# Side-chain replacements in a minibinder against a mycobacterial polyketide cyclase

The target is a Mycobacterium protein annotated as polyketide cyclase / dehydrase and lipid transport.

Target sequence: MAQVDVSTTSKLSPESAWKLASDLSRFGDWMTIFGGWRGEVPDVIEKGTKVSSLIKVKGFRNVIHWMVTRYDEPKAIELSGRGRGVGMTVAMRVTDDDPGSTFHLTADLNGRLLSGAVGRLVARIITSDVRKSVQNLASLE

Starting minibinder, 72 residues: DKEEILELFKEARRELEEMLENLLRRRREAEEYGKEEEKKEIEEILKELMQLFPIFSILEREFMKENGFLPQ

Predicted starting complex, target first:
């Protein structure tokens, strides 16, 4: 099992931070491992929404089929994802810092190859990319 | 700790090698017993595994360069 847990602060209000984080058209502007949407992209996000994306990590490519399992605007979104050899859950939360906000992203990845040292190494690699991505997000206008 | 991370790369490589040996043995057994569905499943896992070896090797080399274990 590989676990990711990152956070970063932003000057944006929780509501503005949420709008940026939930804007599917802007994912390519900040998410370093994002390789584009595959298939239909919905206009509205809600619990039960399904989307698919290409994820690229250090040459490894996998199309992940996501489902929104919780949507609590503007505080939290949770997703489950499944790709070749991997299953995952992702949660993004925005908290009010008054002033500003904090983005919190957690993810749990599982798969038959993600145990022991392999799993720990994958977690470090992905955490590095995700932390950079969340920092990019916090810097968007 | 940089030495801990370098050791983690070595441990991960050993684990990948053990997985490879185990999967190759299981593929031979599935072939011997005519278990075609099991053989196909093992071959898909092998494809995923073989992608990891070069990725981890490249990342380890980059890590060593960035942290002074190898020249730039």
């Amino acid at each position: 099992m590989a676990q990711v847990d990152v956070s970063t602060t932003s000057k944006l209000s929780p509501e503005s931070a949420w709008k940026l984080a939930s804007d599917l058209s802007r994912f390519g502007d900040w998410m370093t491992i994002f390789g584009g949407w595959r298939g239909e992209v919905p206009d509205v996000i809600e619990k039960g929404t399904k989307v698919s994306s290409l994820i690229k990590v250090k040459g490894f490519r996998n199309v992940i089929h996501w489902m929104v399992t919780r949507y609590d605007e503007p505080k939290a979104i949770e997703l489950s994802g499944r790709g070749r050899g991997v299953g995952m859950t992702v949660a993004m939360r925005v908290t009010d810092d008054d002033p500003g906000s904090t983005f919190h992203l957690t993810a749990d990845l599982n798969g038959r190859l993600l145990s022991g040292a392999v799993g720990r190494l994958v977690a470090r690699i992905i955490t590095s990319d995700v932390r950079k991505s969340v920092q990019n997000l916090a810097s968007l206008e | 700790d940089k030495e801990e991370i370098l050791e983690l790369f070595k441990e991960a490589r050993r684990e990948l090698e053990e997985m490879l040996e185990n999967l190759l043995r299981r593929r031979r057994e599935a072939e011997e017993y005519g278990k075609e569905e099991e053989k196909k499943e093992i071959e898909e896992i092998l494809k995923e595994l073989m992608q990891l070896f070069p990725i981890f090797s490249i990342l380890e080399r980059e890590f060593m360069k960035e942290n002074g274990f190898l020249p730039q």

Every structure and binding verdict here comes from a computed prediction of the interface, not from measurement.

## Q51F

The first mutant puts phenylalanine in place of Gln51, which sits on binder helix 2 and only grazes the target's Phe60. It ranks about the same as the starting design, which remains the baseline.

The new ring rests against Phe60, as does the binder's Leu52. However, binder Glu44 loses its salt bridge to target Arg84, and binder Leu59 loses contact with target Ile125. These gains and losses may cancel out.

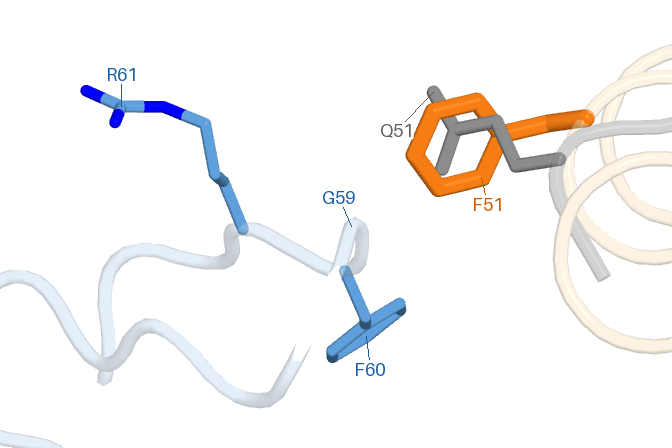
Q51F beside target Gly59, Phe60 and Arg61, with the old side chain in gray, the new one in orange and target residues in blue. The close-ups each come from a single predicted structure, whose polar contacts are dashed; a bond that most other predictions lack is treated as absent in the text.

## F56L

Phe56, on binder helix 2, lies against Val118, Leu121 and Val122, a hydrophobic patch on a target helix. Replacing it with leucine is predicted to diminish binding, so the baseline keeps phenylalanine.

Leu56 makes only a glancing contact with target Leu121. Leucine is hydrophobic too, but it probably lacks the reach and breadth to cover the patch.

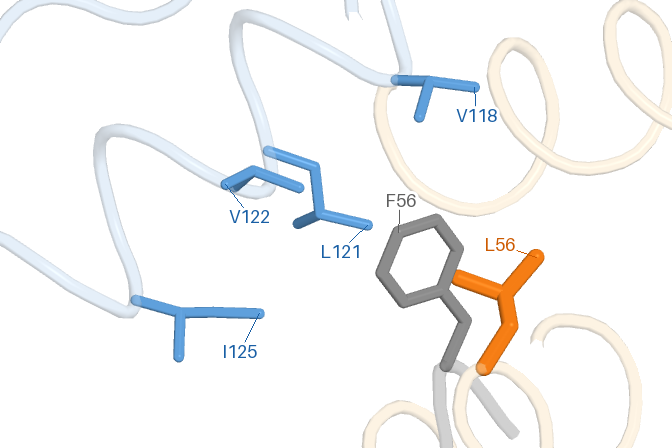
F56L with target Val118, Leu121, Val122 and Ile125.

## F56V

This mutant trades the same binder ring, which covers target Val118, Leu121 and Val122, for valine. The modelled interaction gets weaker, and the replacement is dropped.

Val56 hardly reaches target Leu121, and the salt bridge from binder Glu44 to target Arg84 disappears. As with leucine, lost hydrophobic contact is the likely cause. Valine's low preference for helices could add to the cost.

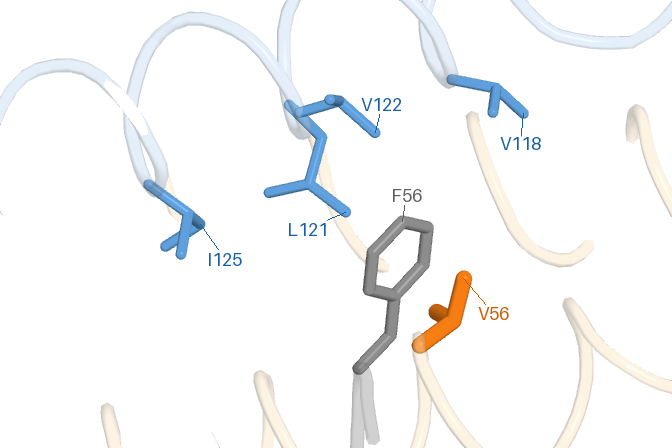
F56V facing target Val118, Leu121, Val122 and Ile125.

## I55E

Ile55 on binder helix 2 leans on Phe60, a strand residue of the target. With glutamate in its place, the mutant ranks far worse than the baseline and is discarded.

Glu55 still touches Phe60 and forms a salt bridge with target Arg84. Binder Glu4 and Glu66 also pair with target Arg124 and Lys58, respectively. Meanwhile, binder Glu44 loses Arg84, and target Val118 loses both its contact with binder Phe56 and its backbone hydrogen bond to binder Glu15. A charge beside the hydrophobic patch may shift the whole binder, at a cost that the added salt bridges apparently cannot repay.

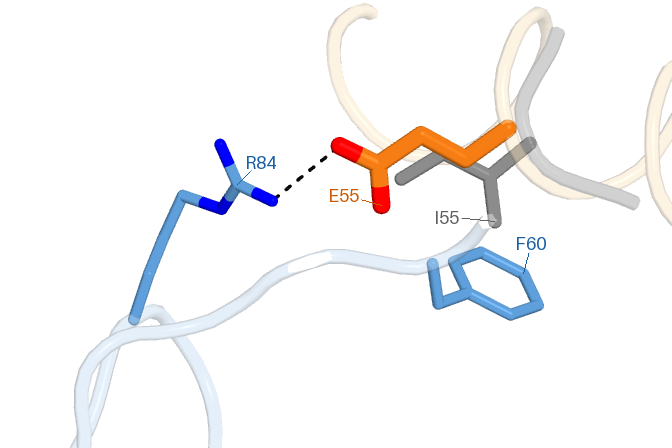
I55E with target Phe60 and Arg84, the old binder overlaid on the new pose.

## F9L

On binder helix 1, Phe9 contacts the target's Leu121. A leucine here weakens the modelled interaction, and Phe9 stays.

Leu9 still reaches Leu121, and binder Leu52 picks up target Phe60, but binder Phe56 no longer meets target Val122. The larger ring at position 9 may help hold the neighboring hydrophobic side chains in place.

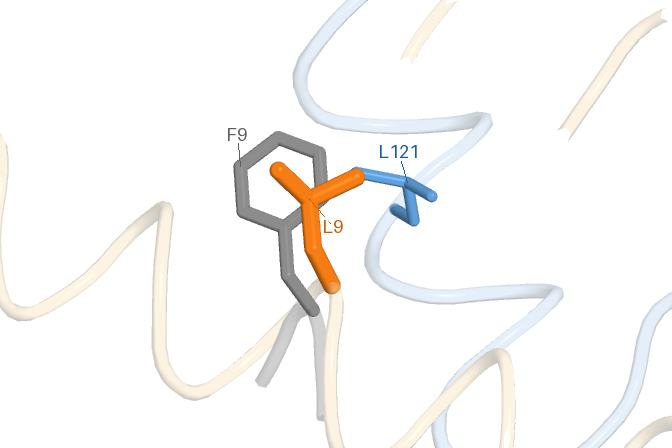
F9L next to target Leu121.

## P54S

Serine replaces Pro54, which lies within binder helix 2 and has no consistent contact with the target. The replacement is predicted to boost binding, and this mutant becomes the baseline.

Ser54 makes no lasting target contact either, and the salt bridge between binder Glu44 and target Arg84 is lost, so the contacts do not explain the gain. Proline lacks the backbone NH needed for helical hydrogen bonding. Removing it plausibly steadies the stretch of binder helix that carries Ile55 and Phe56.

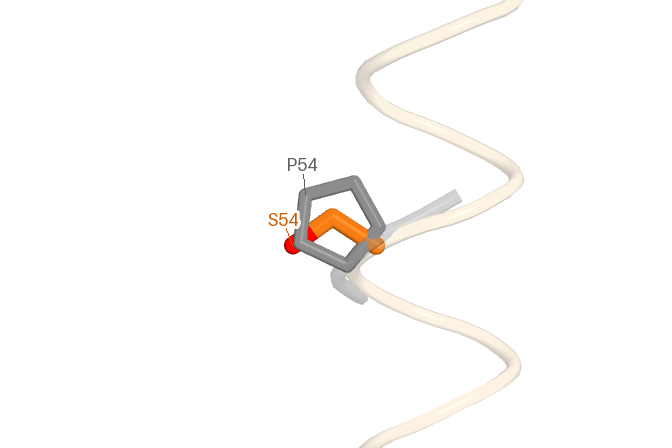
P54S on the binder, with no target residue near enough to be drawn.

## L16A

Leu16 on binder helix 1, which touches target Val118, is cut back to alanine. Predicted binding is essentially unchanged from the P54S baseline, which is retained.

Ala16 only brushes Val118, and binder Glu15 loses its hydrogen bond to that residue's backbone. The binder's Met19 now contacts Val118, which may compensate for the missing leucine.

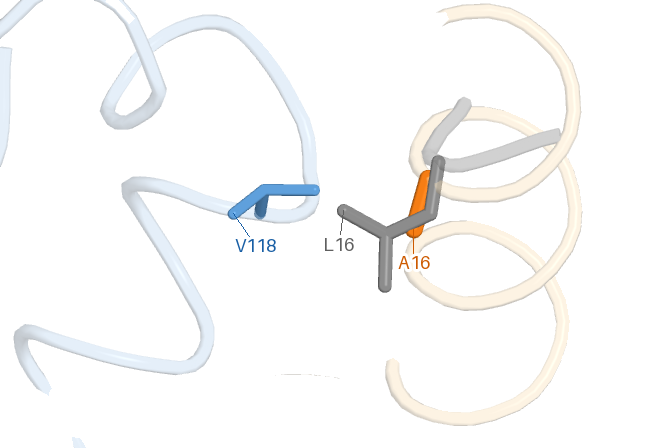
L16A next to target Val118.

## E11S

Glu11 on binder helix 1 forms a salt bridge with target Arg120. The serine mutant ranks level with the baseline and is not carried forward.

Ser11 has no such bridge and makes just a faint contact with target Ala117. The ion pair seems to contribute little, perhaps because water competes well for both charges.

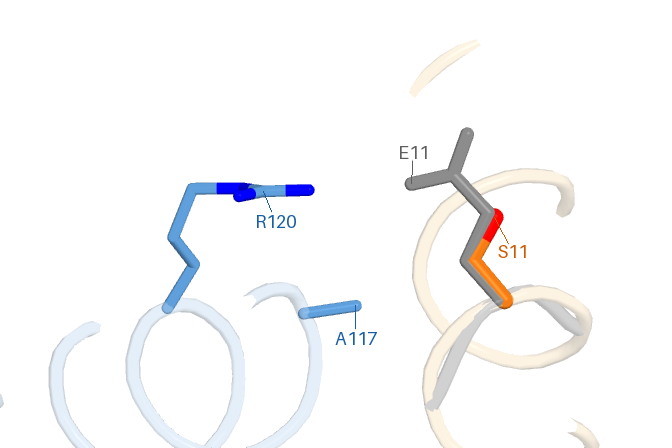
E11S with target Ala117 and Arg120.

## I45N

Asparagine takes the place of Ile45, a residue on binder helix 2 that lies against Arg112 in a target loop. The mutant ranks worse, so the baseline keeps isoleucine.

Asn45 stays in contact with Arg112 and adds a hydrogen bond to it. Arginine has a nonpolar stem as well as a charged tip, and isoleucine may suit that stem better. The new hydrogen bond probably does not make up for stripping water from an amide.

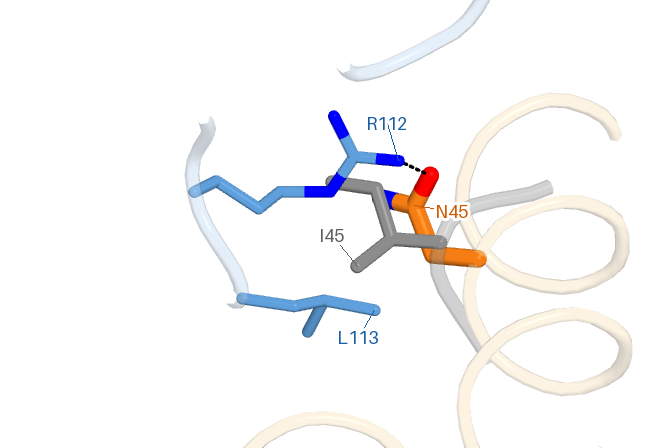
I45N beside target Arg112 and Leu113.

## F56M

In the current baseline, binder Phe56 spans target Val118, Leu121, Val122 and also Ile125. Methionine at this position is predicted to diminish binding and is not adopted.

Met56 keeps only the contact with Leu121. Even a long, flexible side chain fails to cover the patch. Together with the leucine and valine mutants, this suggests that the broad ring matters beyond simple hydrophobicity.

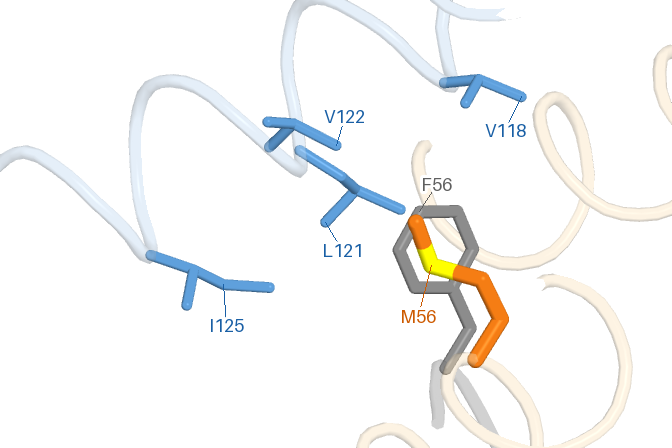
F56M opposite target Val118, Leu121, Val122 and Ile125.

## I55V

Binder Ile55, which contacts target Phe60, is shortened by one carbon to valine. The modelled interaction holds steady, and the baseline does not change.

Val55 rests against target Lys58 instead of Phe60. Set beside I55E, this suggests that the position accepts a smaller nonpolar side chain much more readily than a negative charge.

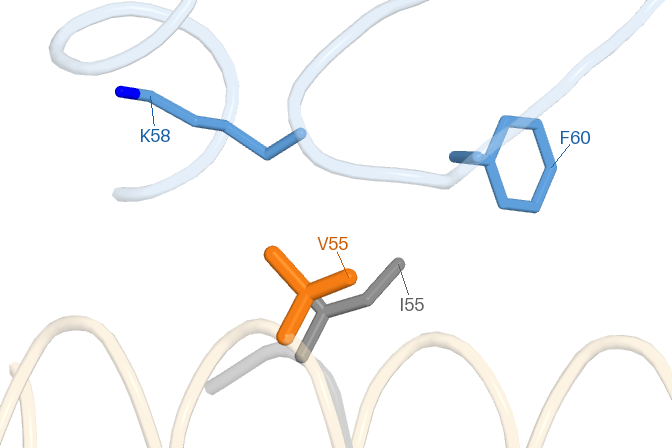
I55V with target Lys58 and Phe60.

## Q51V

Binder Gln51 sits against target Phe60 in the current baseline. Swapping it for valine leaves the ranking about where it was, and glutamine is kept.

Val51 maintains the contact with Phe60. Since glutamine, phenylalanine and valine can all meet this ring with no clear advantage, extra hydrophobicity here appears to offer little.

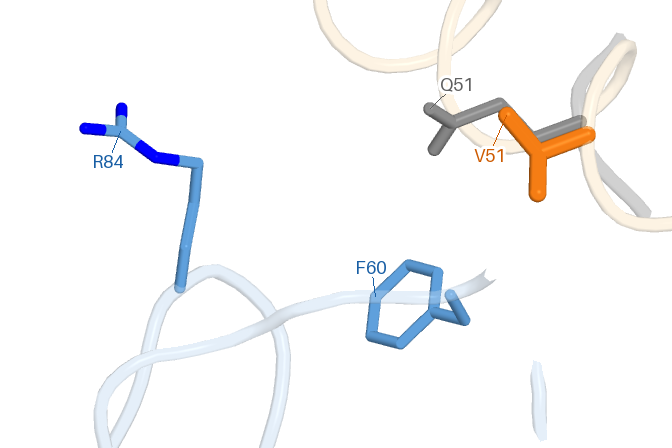
Q51V with target Phe60 and Arg84.

## E11D

This replacement shortens binder Glu11, the salt-bridge partner of target Arg120, while preserving its charge. There is no clear change in predicted binding, and the baseline stands.

Asp11 loses the bridge, presumably for lack of reach, and only skims target Ala117. The result agrees with E11S in suggesting that this ion pair is dispensable.

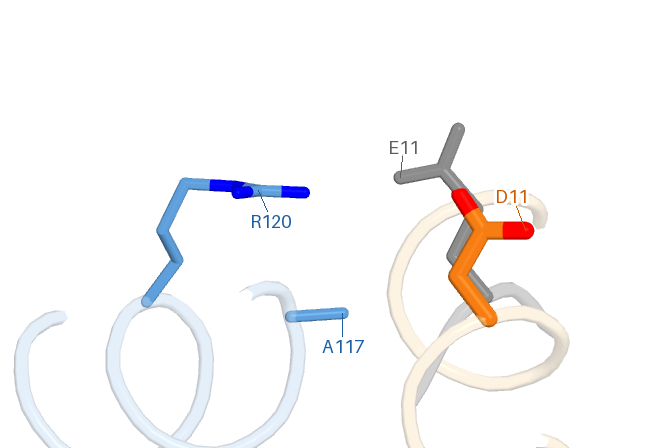
E11D near target Ala117 and Arg120.

## I5T

Near the start of binder helix 1, Ile5 lies against Arg124 on the target helix. A threonine mutant ranks on a par with the baseline, which keeps Ile5.

Thr5 forms a hydrogen bond to Arg124 in place of the nonpolar contact. The two ways of meeting this arginine seem to be worth about the same, whereas a polar replacement at binder position 45 carries a predicted cost.

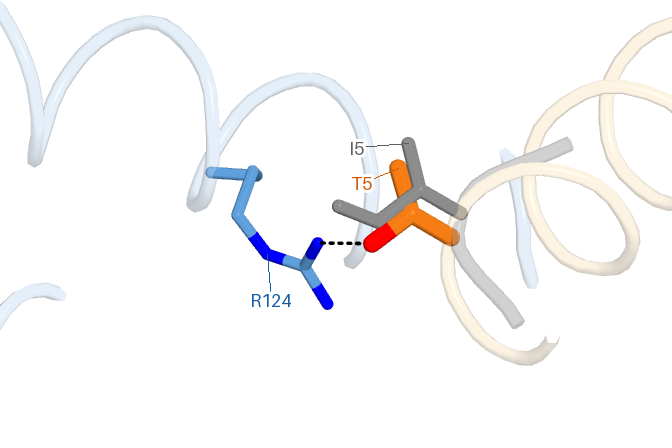
I5T next to target Arg124.

## I5F

The same binder isoleucine, in contact with target Arg124, is now enlarged to phenylalanine. The modelled interaction is about as strong as before, so the replacement is set aside.

Phe5 also rests on Arg124. On binder helix 2, Ile58 gains a contact with target Lys58, Glu62 forms a salt bridge to that lysine, and Leu59 leaves it and picks up target Leu121. These rearrangements bring no evident net benefit, and position 5 appears tolerant of both size and polarity.

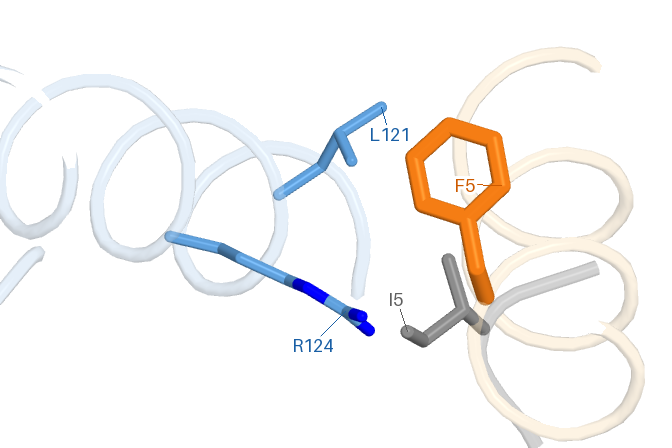
I5F with target Leu121 and Arg124.

## L59V

Valine replaces Leu59 on binder helix 2, where the leucine touches Lys58 on a target strand and Ile125 on the target helix. The modelled interaction gets stronger, and this mutant, carrying both P54S and L59V, becomes the baseline.

Val59 preserves the contacts with Lys58 and Ile125, while binder Glu62 gains a salt bridge to Lys58. The shorter side chain may fit more comfortably between strand and helix. The bridge alone is an uncertain explanation, because it also appears in I5F without improving the ranking.

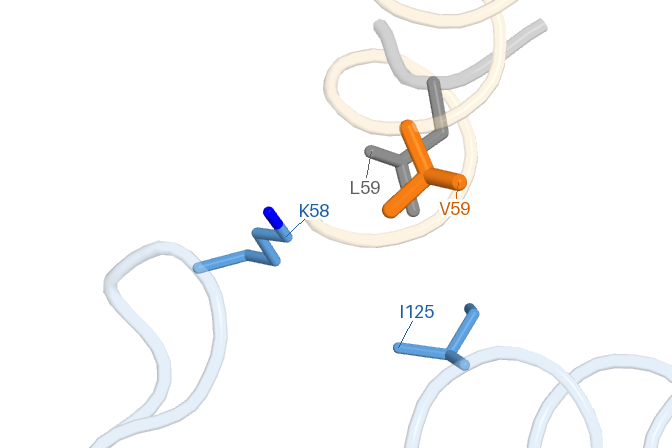
L59V with target Lys58 and Ile125.

## F9M

Binder Phe9, which meets target Leu121, is changed to methionine. This mutant ranks about equal to the new baseline and is not taken up.

Met9 retains the Leu121 contact. Its length and flexibility may let it fill the ring's space in a way that the shorter, branched leucine of F9L does not.

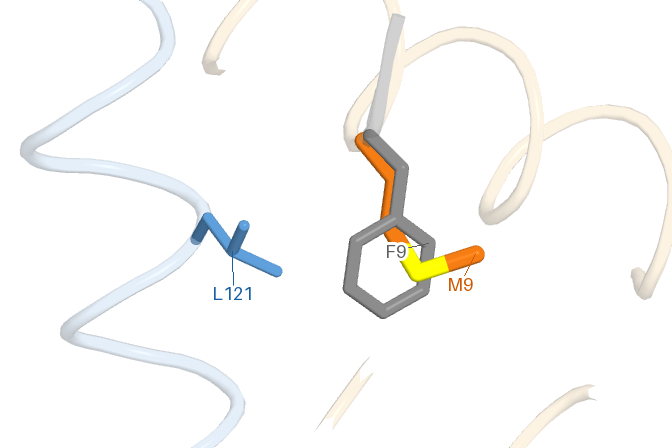
F9M beside target Leu121.

## Final design: P54S and L59V

The best design overall carries P54S and L59V. It ranks far better than the starting design, and its interface is predicted with confidence.

Final sequence: DKEEILELFKEARRELEEMLENLLRRRREAEEYGKEEEKKEIEEILKELMQLFSIFSIVEREFMKENGFLPQ

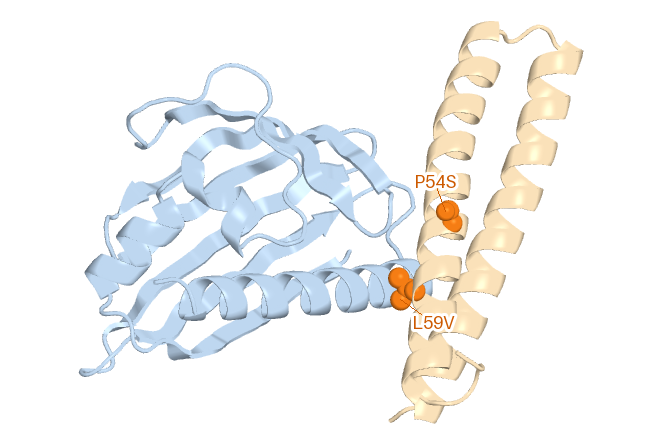
The whole final complex, with the target in pale blue, the binder in pale orange and the side chains from P54S and L59V as orange spheres.

## What the predictions favor against this target

The predictions favor hydrophobic cover for the target helix at Ala117, Val118, Leu121, Val122 and Ile125. The clearest requirement is the broad ring of binder Phe56, since leucine, valine and methionine all rank worse there. Binder Leu8, Phe9, Ala12 and Leu16 complete the cover, with phenylalanine or methionine preferred over leucine at position 9. Binder Glu15 hydrogen-bonds to the backbone of target Ala117 and Val118, and binder Leu49 and Leu52 meet target Leu113, although no mutant tests those three binder residues directly.

Around this core, the predictions favor nonpolar side chains on binder helix 2: isoleucine at 45 against target Arg112, isoleucine or valine at 55 near target Lys58 and Phe60, and valine over leucine at 59. Serine ranks better than proline at 54, probably because it allows a more regular helix. Binder positions 5, 11, 16 and 51 tolerate the replacements tried.

The changes to avoid are a negative charge at 55, a polar amide at 45, loss of the ring at 56 and a return to proline at 54. An added salt bridge or hydrogen bond does not by itself boost predicted binding, and it appears to be a poor trade when the hydrophobic core is disturbed.